The target is a polymerase nucleotidyl transferase domain-containing protein from Ferroplasma sp. Type II.

Target sequence: MPINEEIEIRREKHKRTLNLLNQYATELSRELGNVTFILFGSYARGDFNLWSDIDIIVISDKFKNIRFLDRPYILPELYDEINYADIICWDYMEAQKMLLKPSWKEALKNSITIKDDYKLM

Starting minibinder: SSEEKEFLEALVEIIIEAKENLSPEEFKKVAAPIAEIVKSKGLVGEFAKIQALKGIKPDEIDDLLQ

Folding the sequences together gives this model.
């Protein structure tokens, strides 16, 4: 496969993934109400390959009384094309704490905030 | 990379086991060299992600990763 075709395929996948995540943010708002929704990692930076994980954070007070590892399961189903995304779910207080940590500032460098109802970003 | 992810997952599993089985003082002796390895490789952000995906609250480890 020529290099220029690989670049264009990656750009189209990136654009389609962002479009799907924007559509998903609408479903998140419908199910959760207020939500902050962040894409990070290689997809946010644009340096992914076709097999890279999609890394997302969902922030909602709906998570407050739910065991951390159970939280992704209360979300609307991800679309088939992105159903392999890695999802981290925080409530508001957890997010405030984590976003101040140097480790998470590094992890979220060049992140894309898709929706920010909590005005955390 | 796949190799870096597997390496970090192994380190996180060691942290989980140590947290479950060791006193706080003994845990720090295990966690400190792991934190130094992660910092020296420039993988602090990826390590934080993997810990979160496994449900770990990284209070003392995060201080070591400074």
């Amino acid at each position: 496969m020529p290099i220029n075709e690989e670049i264009e395929i990656r750009r189209e996948k990136h654009k389609r993934t962002l479009n799907l995540l924007n559509q998903y943010a609408t479903e998140l708002s419908r199910e959760l109400g207020n939500v902050t929704f962040i894409l990070f990692g290689s997809y946010a930076r644009g340096d992914f390959n076709l097999w890279s994980d999609i890394d997302i954070i969902v922030i909602s007070d709906k998570f407050k009384n739910i065991r951390f590892l159970d939280r992704p399961y209360i979300l609307p189903e991800l679309y088939d094309e992105i159903n392999y995304a890695d999802i981290i779910c925080w409530d508001y207080m957890e997010a405030q704490k984590m976003l101040l940590k140097p480790s998470w500032k590094e992890a979220l460098k060049n992140s894309i905030t898709i929706k920010d109802d909590y005005k955390l970003m | 990379s796949s190799e870096e992810k597997e390496f970090l997952e192994a380190l996180v599993e060691i942290i989980i086991e140590a947290k479950e089985n060791l006193s706080p003082e003994e845990f720090k002796k295990v966690a400190a060299p792991i934190a130094e390895i992660v910092k020296s490789k420039g993988l602090v952000g990826e390590f934080a992600k993997i810990q979160a995906l496994k449900g770990i609250k990284p209070d003392e480890i995060d201080d070591l990763l400074q």

All structures and binding outcomes here are a model's predictions, and none has been measured in the lab.

With Leu53→Tyr and Gln66→Tyr in the binder, predicted binding holds steady. Leu53, in the binder's third helix, lies against the target's strand residues Asp86 and Ile88. Tyrosine keeps those contacts and adds a hydrogen bond to the target's Asp55. At the binder's tail, Tyr66 rests on the target's Pro102 much as glutamine does, and binder Pro58 picks up a contact with the target's Glu94. The additions bring no clear gain, so the starting design remains the parent, the design on which mutants are built.

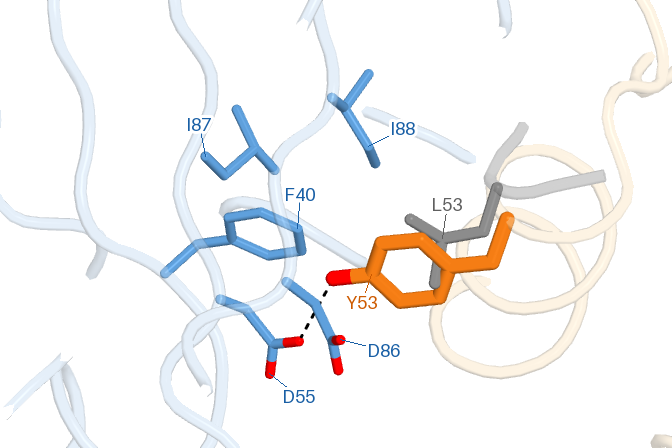
Leu53→Tyr near the target's Asp55, Asp86 and Ile88, with the old side chain in gray, the new one in orange and target residues in blue. Dashes in these pictures mark polar contacts in a single prediction; the description keeps to bonds found in a majority of the models.

Next come Ala52→Leu and Gln66→Val, and their predicted effect on binding is strongly unfavorable. In the parent, Ala52 of helix 3 sits against the target's Ile88 and Trp104. Leucine suits that greasy surface chemically, but it may be too long for the space. The model cannot place this mutant with confidence, and the pair alone doesn't tell us which mutation is responsible.

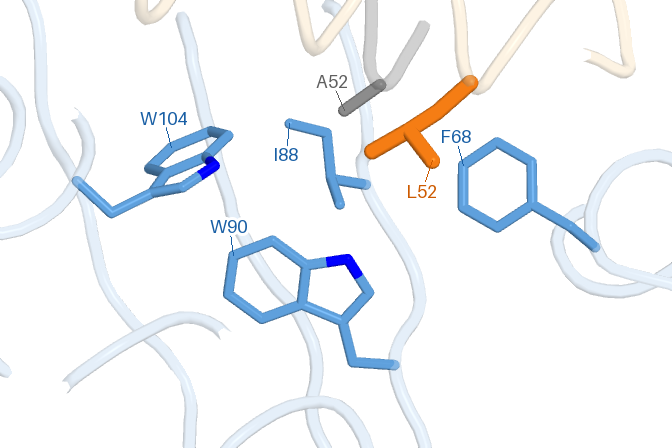
Ala52→Leu beside the target's Phe68, Ile88, Trp90 and Trp104.

The binder bearing Gly45→Val and Asp62→Ser is predicted to hold the target less well than the parent. Gly45, in helix 3, only grazes the target's Ser103, Glu106 and Ala107. Asp62, in helix 4, forms a salt bridge with the target's Lys101 and a hydrogen bond with Ser103. No reliable binding geometry emerges for the mutant. Serine gives up the negative charge and valine adds bulk where there was no side chain, so either could be at fault.

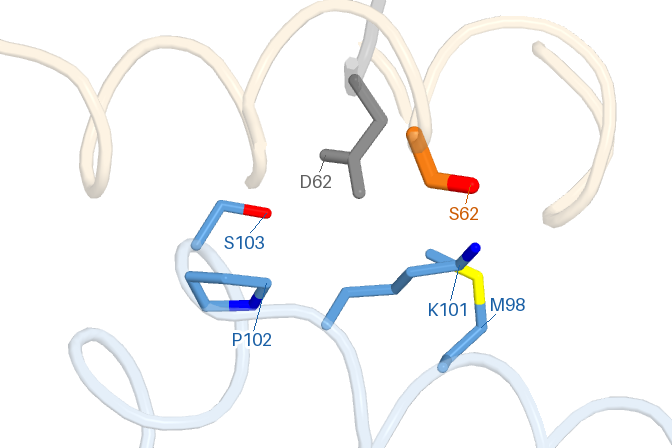
Asp62→Ser near the target's Lys101, Pro102 and Ser103.

In the Gly45→Ser mutant, the modelled interaction with the target weakens. The serine touches the target's Ala107 and hydrogen bonds to its backbone, but binder Ala48 loses contact with the target's Ser103. Even a small side chain here may nudge helix 3 away from the surface, which would fit the valine mutant too. A new hydrogen bond can cost more than it earns.

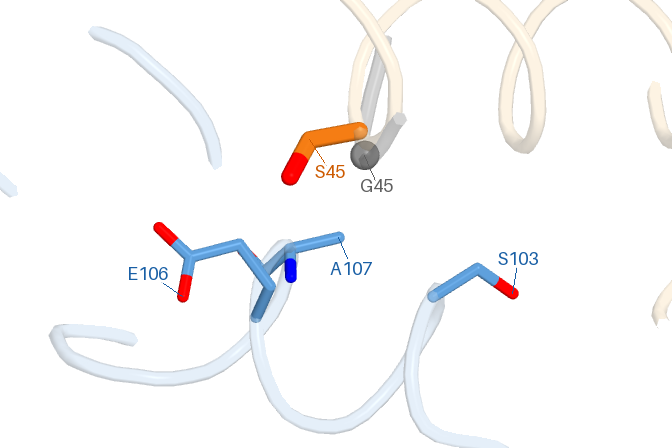
Gly45→Ser beside the target's Ser103, Glu106 and Ala107.

After Leu53→Trp, the model has binding falling far below the parent's. Leucine's contacts with the target's Asp86 and Ile88 give way to an uncertain placement of the binder. Tyrosine was tolerated here in a double mutant, so an aromatic ring as such seems acceptable, but tryptophan's broader fused rings may not fit.

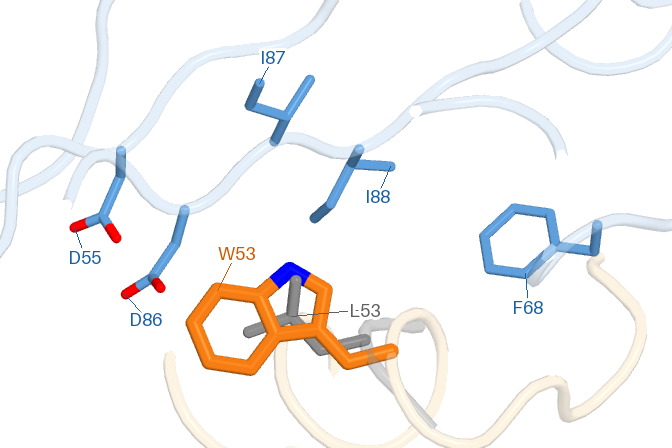
Leu53→Trp among the target's Asp55, Phe68, Asp86 and Ile88.

The outcome of Leu53→Met is a loss of predicted binding, though a smaller one than with tryptophan. Again the model is unsure where the binder sits. Methionine is hydrophobic and close to leucine in size, so bulk is an unlikely cause. Perhaps its flexible chain settles less firmly on the target's Asp86 and Ile88, but there are no dependable contacts to confirm that.

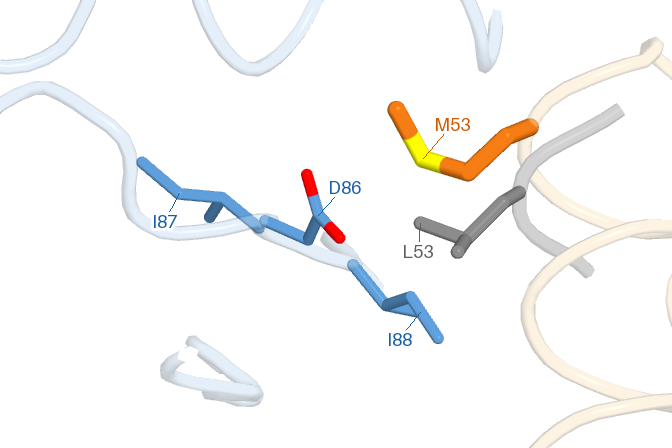
Leu53→Met next to the target's Asp86, Ile87 and Ile88.

With Lys49→Tyr and Asp62→Arg, predicted binding weakens sharply. In the parent, Lys49 of helix 3 lies along the target's Phe40 and forms a salt bridge with Asp55, while binder Asp62 pairs with the target's Lys101. Tyrosine removes the first charge pair, and arginine would turn the second into a meeting of positive charges. Either might explain why the model finds no convincing arrangement for the complex.

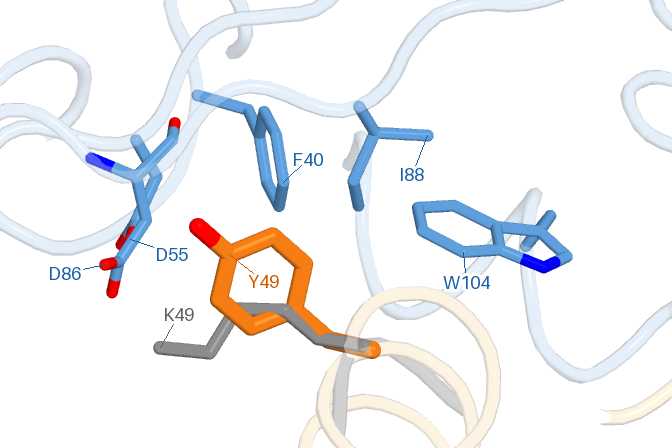
Lys49→Tyr, laid onto the parent's pose, near the target's Phe40, Asp55 and Asp86.

For Gln51→Ala with Lys54→Arg, the computed effect on binding is highly unfavorable, and the binder's position becomes uncertain. Both residues belong to helix 3, where Gln51 has no lasting contact with the target and Lys54 only brushes the target's Leu69. Such sparse contacts don't explain a loss this large.

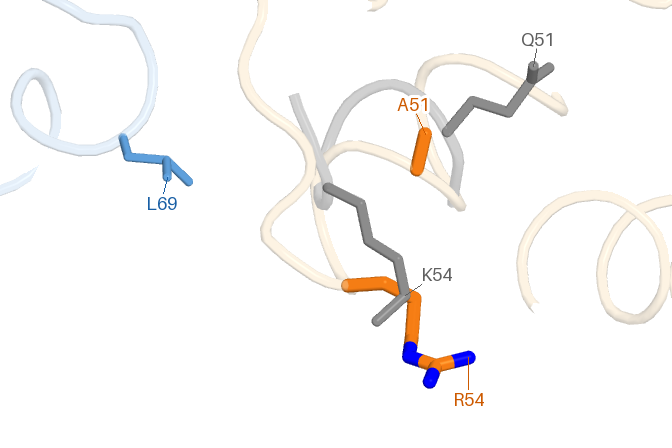
Lys54→Arg and Gln51→Ala, with the target's Leu69.

The binder carrying Pro58→Val and Asp62→Glu is predicted to stick to the target better than the parent. Pro58, in the loop before helix 4, leans on the target's Met98, a contact that valine gives up. Glu62 still lies against the target's Lys101, though without the salt bridge, and now hydrogen bonds to the backbone of Ser103 as well as keeping the earlier bond to that residue. Glutamate's extra carbon may help it reach the start of the target's helix, where exposed backbone NH groups welcome a negative charge. The loop change could contribute too, and both mutations go into the new parent.

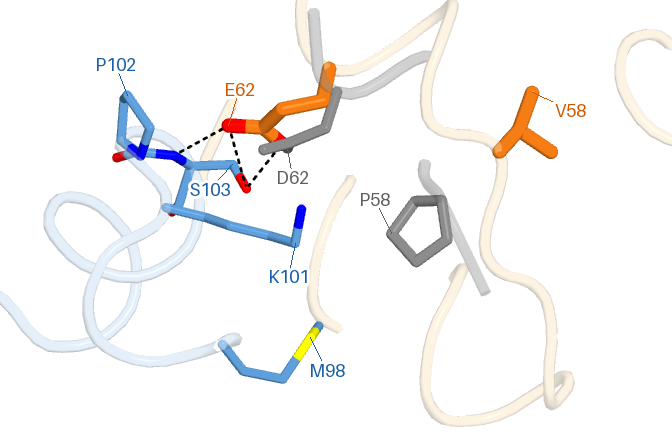
Asp62→Glu and Pro58→Val near the target's Met98, Lys101, Pro102 and Ser103.

In the Lys54→Gln mutant, the predicted interaction is preserved. Glutamine skims the target's Leu69 just as lysine does, so a positive charge seems unnecessary at this edge of the interface. With nothing gained, the parent keeps its lysine.

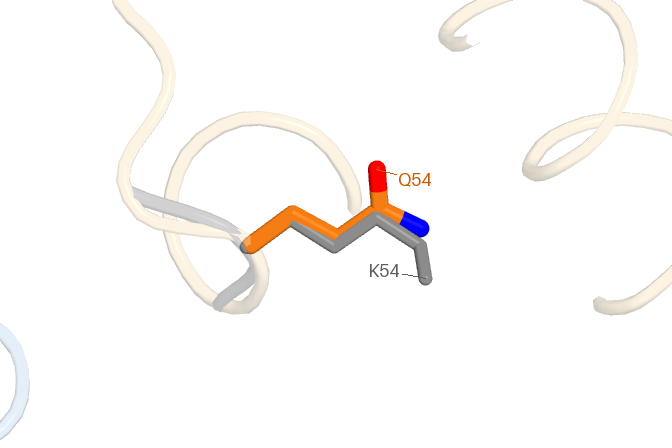
Lys54→Gln, with no target residue close enough to be drawn.

After Ala52→Leu and Leu53→Tyr together, modelled binding drops steeply. These neighbors normally cover the target's Asp86, Ile88 and Trp104 between them, but the mutant has no well-defined position on the target. Tyr53 was tolerated earlier and Leu52 has now appeared in two poorly ranked mutants, so suspicion falls on the leucine.

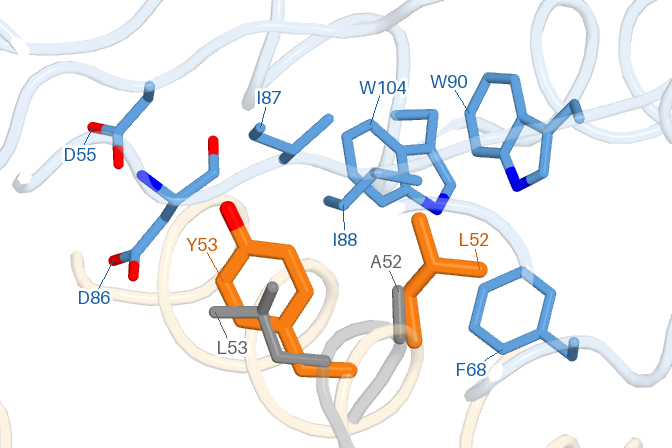
Leu53→Tyr and Ala52→Leu, laid onto the parent's pose, near the target's Asp86, Ile88, Trp90 and Trp104.

The outcome of Gln66→Ala is no real change in predicted binding. Glutamine rests on the target's Pro102, while alanine hardly reaches it, so this contact at the binder's tail appears to be worth little. The parent stays as it is.

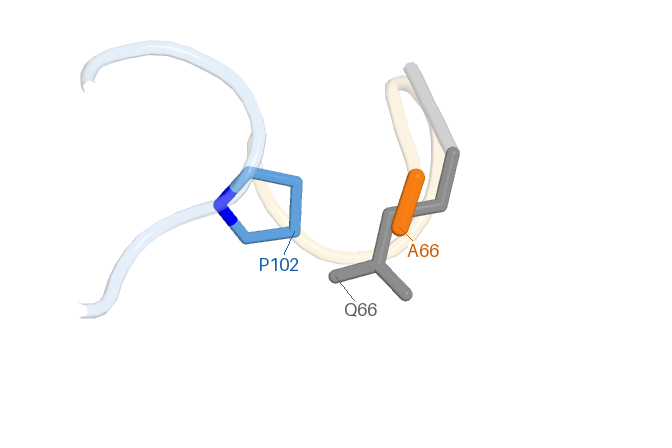
Gln66→Ala beside the target's Pro102.

With Ala52→Leu alone, predicted binding weakens drastically, and the model can no longer seat the binder reliably. This mutation is therefore enough to produce a loss like those of both double mutants that contained it. The likely reason is crowding: alanine already touches the target's Ile88 and Trp104, and leucine extends well beyond it.

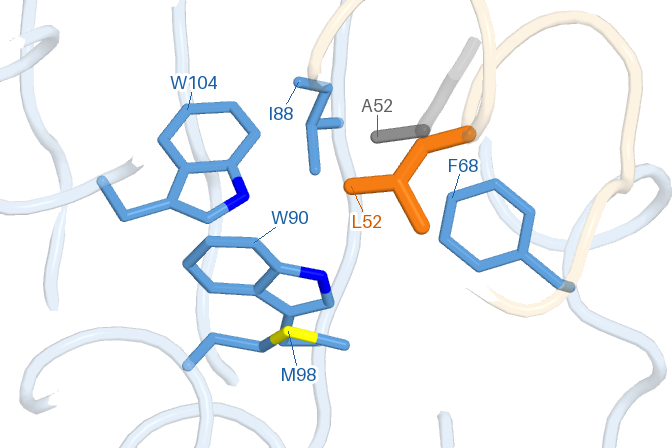
Ala52→Leu among the target's Phe68, Ile88, Trp90, Met98 and Trp104.

For Lys5→Arg, the predicted effect on binding is favorable. In the current parent, Lys5 reaches from helix 1 to form salt bridges with the target's Asp53 and Asp86, and arginine keeps the same partners. The contacts alone don't account for the gain, but arginine's broad, flat guanidinium group may bridge the aspartates with better geometry. Arg5 joins the parent.

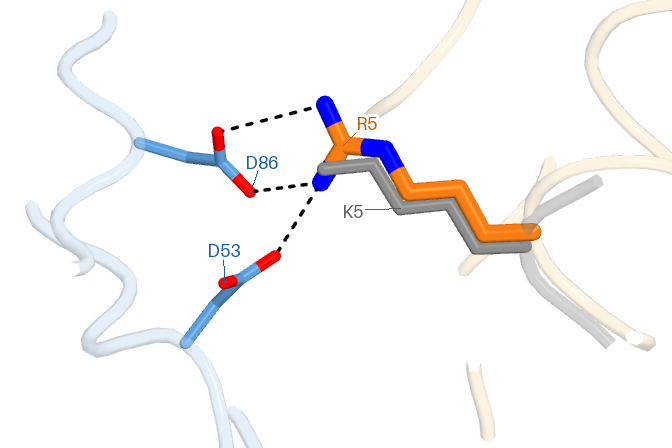
Lys5→Arg with the target's Asp53 and Asp86.

The binder bearing Ala52→Val and Ile56→Ala is expected to grip the target better than the parent. Val52 keeps alanine's contacts with the target's Ile88 and Trp104 and also reaches Phe68 and Trp90. Valine is shorter than leucine and branches close to the backbone, so it plausibly fills a shallow hydrophobic pocket that leucine overfills. Binder position 56, in a loop, makes no steady contact with the target before or after. That makes valine the likelier contributor, though it is not tested alone, and both mutations are carried forward.

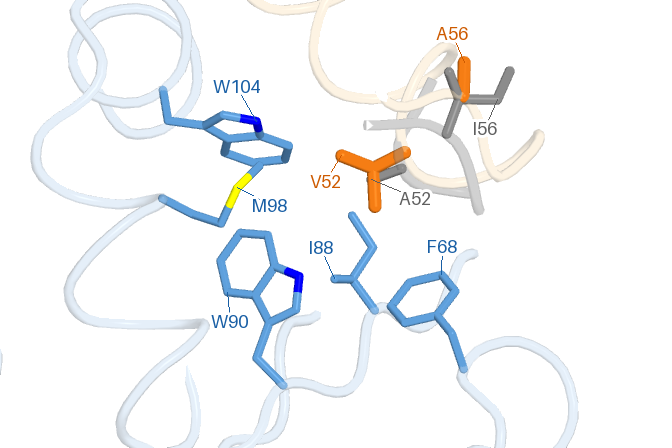
Ala52→Val and Ile56→Ala near the target's Phe68, Ile88, Trp90 and Trp104.

In the mutant with Val44→Gly and Ala48→Leu, both in helix 3, the computed interaction is much weaker. Glycine loses valine's contacts with the target's Ser103 and Glu106, while Leu48 touches Ser103 and Trp104 just as alanine does. The changes spread: binder Val52 leaves the target's Trp90, and binder Glu62 stops nestling against Lys101 and Pro102. A new salt bridge from Glu62 to Lys101 and a contact from binder Lys49 to the target's Asp86 don't compensate. Removing bulk at one turn of the helix and adding it at the next may tilt the binder, and glycine may also loosen the helix.

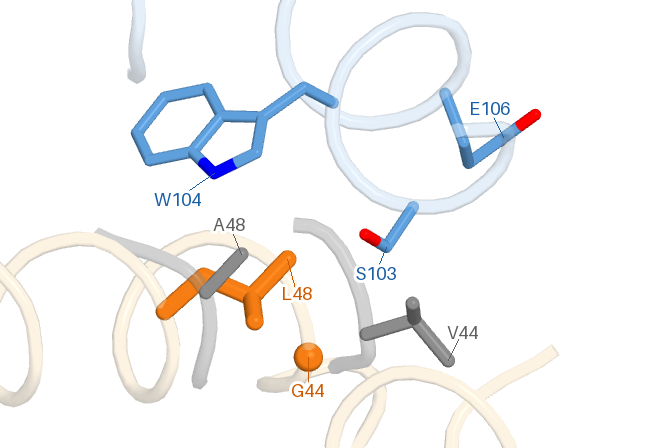
Ala48→Leu and Val44→Gly beside the target's Ser103, Trp104 and Glu106.

After Val44→Ile and Leu53→Ile, predicted binding stays about level with the parent's. Ile44 keeps valine's contacts with the target's Ser103 and Glu106, while Ile53 stays on Asp86 but lets go of Ile88. These conservative swaps seem tolerable together, and neither is kept.

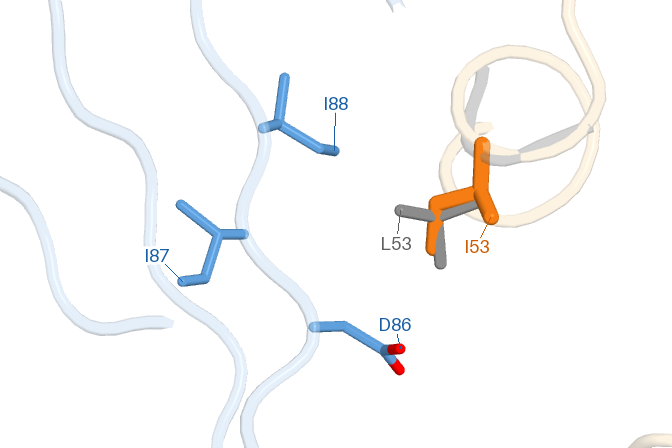
Leu53→Ile next to the target's Asp86, Ile87 and Ile88.

The best design overall carries Lys5→Arg, Ala52→Val, Ile56→Ala, Pro58→Val and Asp62→Glu. It is predicted to bind far better than the starting design, and the model is confident in its interface.

Final sequence: SSEEREFLEALVEIIIEAKENLSPEEFKKVAAPIAEIVKSKGLVGEFAKIQVLKGAKVDEIEDLLQ

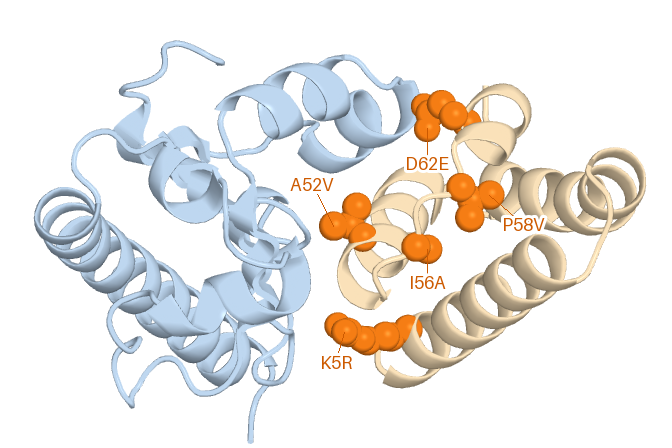
The final complex, with the target in pale blue, the binder in pale orange and the side chains that differ from the start as orange spheres.

The predictions favor a binder whose third helix fits closely against the target's hydrophobic patch of Phe68, Ile88, Trp90 and Trp104. Binder position 52 does best with a compact, branched side chain such as valine. Around it, the favored residues are valine or isoleucine at 44, glycine at 45, alanine at 48 and leucine at 53, where tyrosine and isoleucine are also tolerated in double mutants.

On either side of this patch, the model favors complementary charges. The target's acidic Asp53, Asp55 and Asp86 are met by arginine at binder position 5 and lysine at 49. The target's Lys101 to Ser103 stretch is met by acidic residues, with binder Asp59 pairing with Lys101 and Glu62 hydrogen bonding to Ser103. The side chain at the binder's tail, position 66, seems to matter little.

The clearest things to avoid, on these predictions, are leucine at 52, tryptophan or methionine at 53, and even a small side chain at 45. Giving up the charges at 49 and 62, combining glycine at 44 with leucine at 48, or combining alanine at 51 with arginine at 54 also looks risky, though that evidence comes only from paired mutations.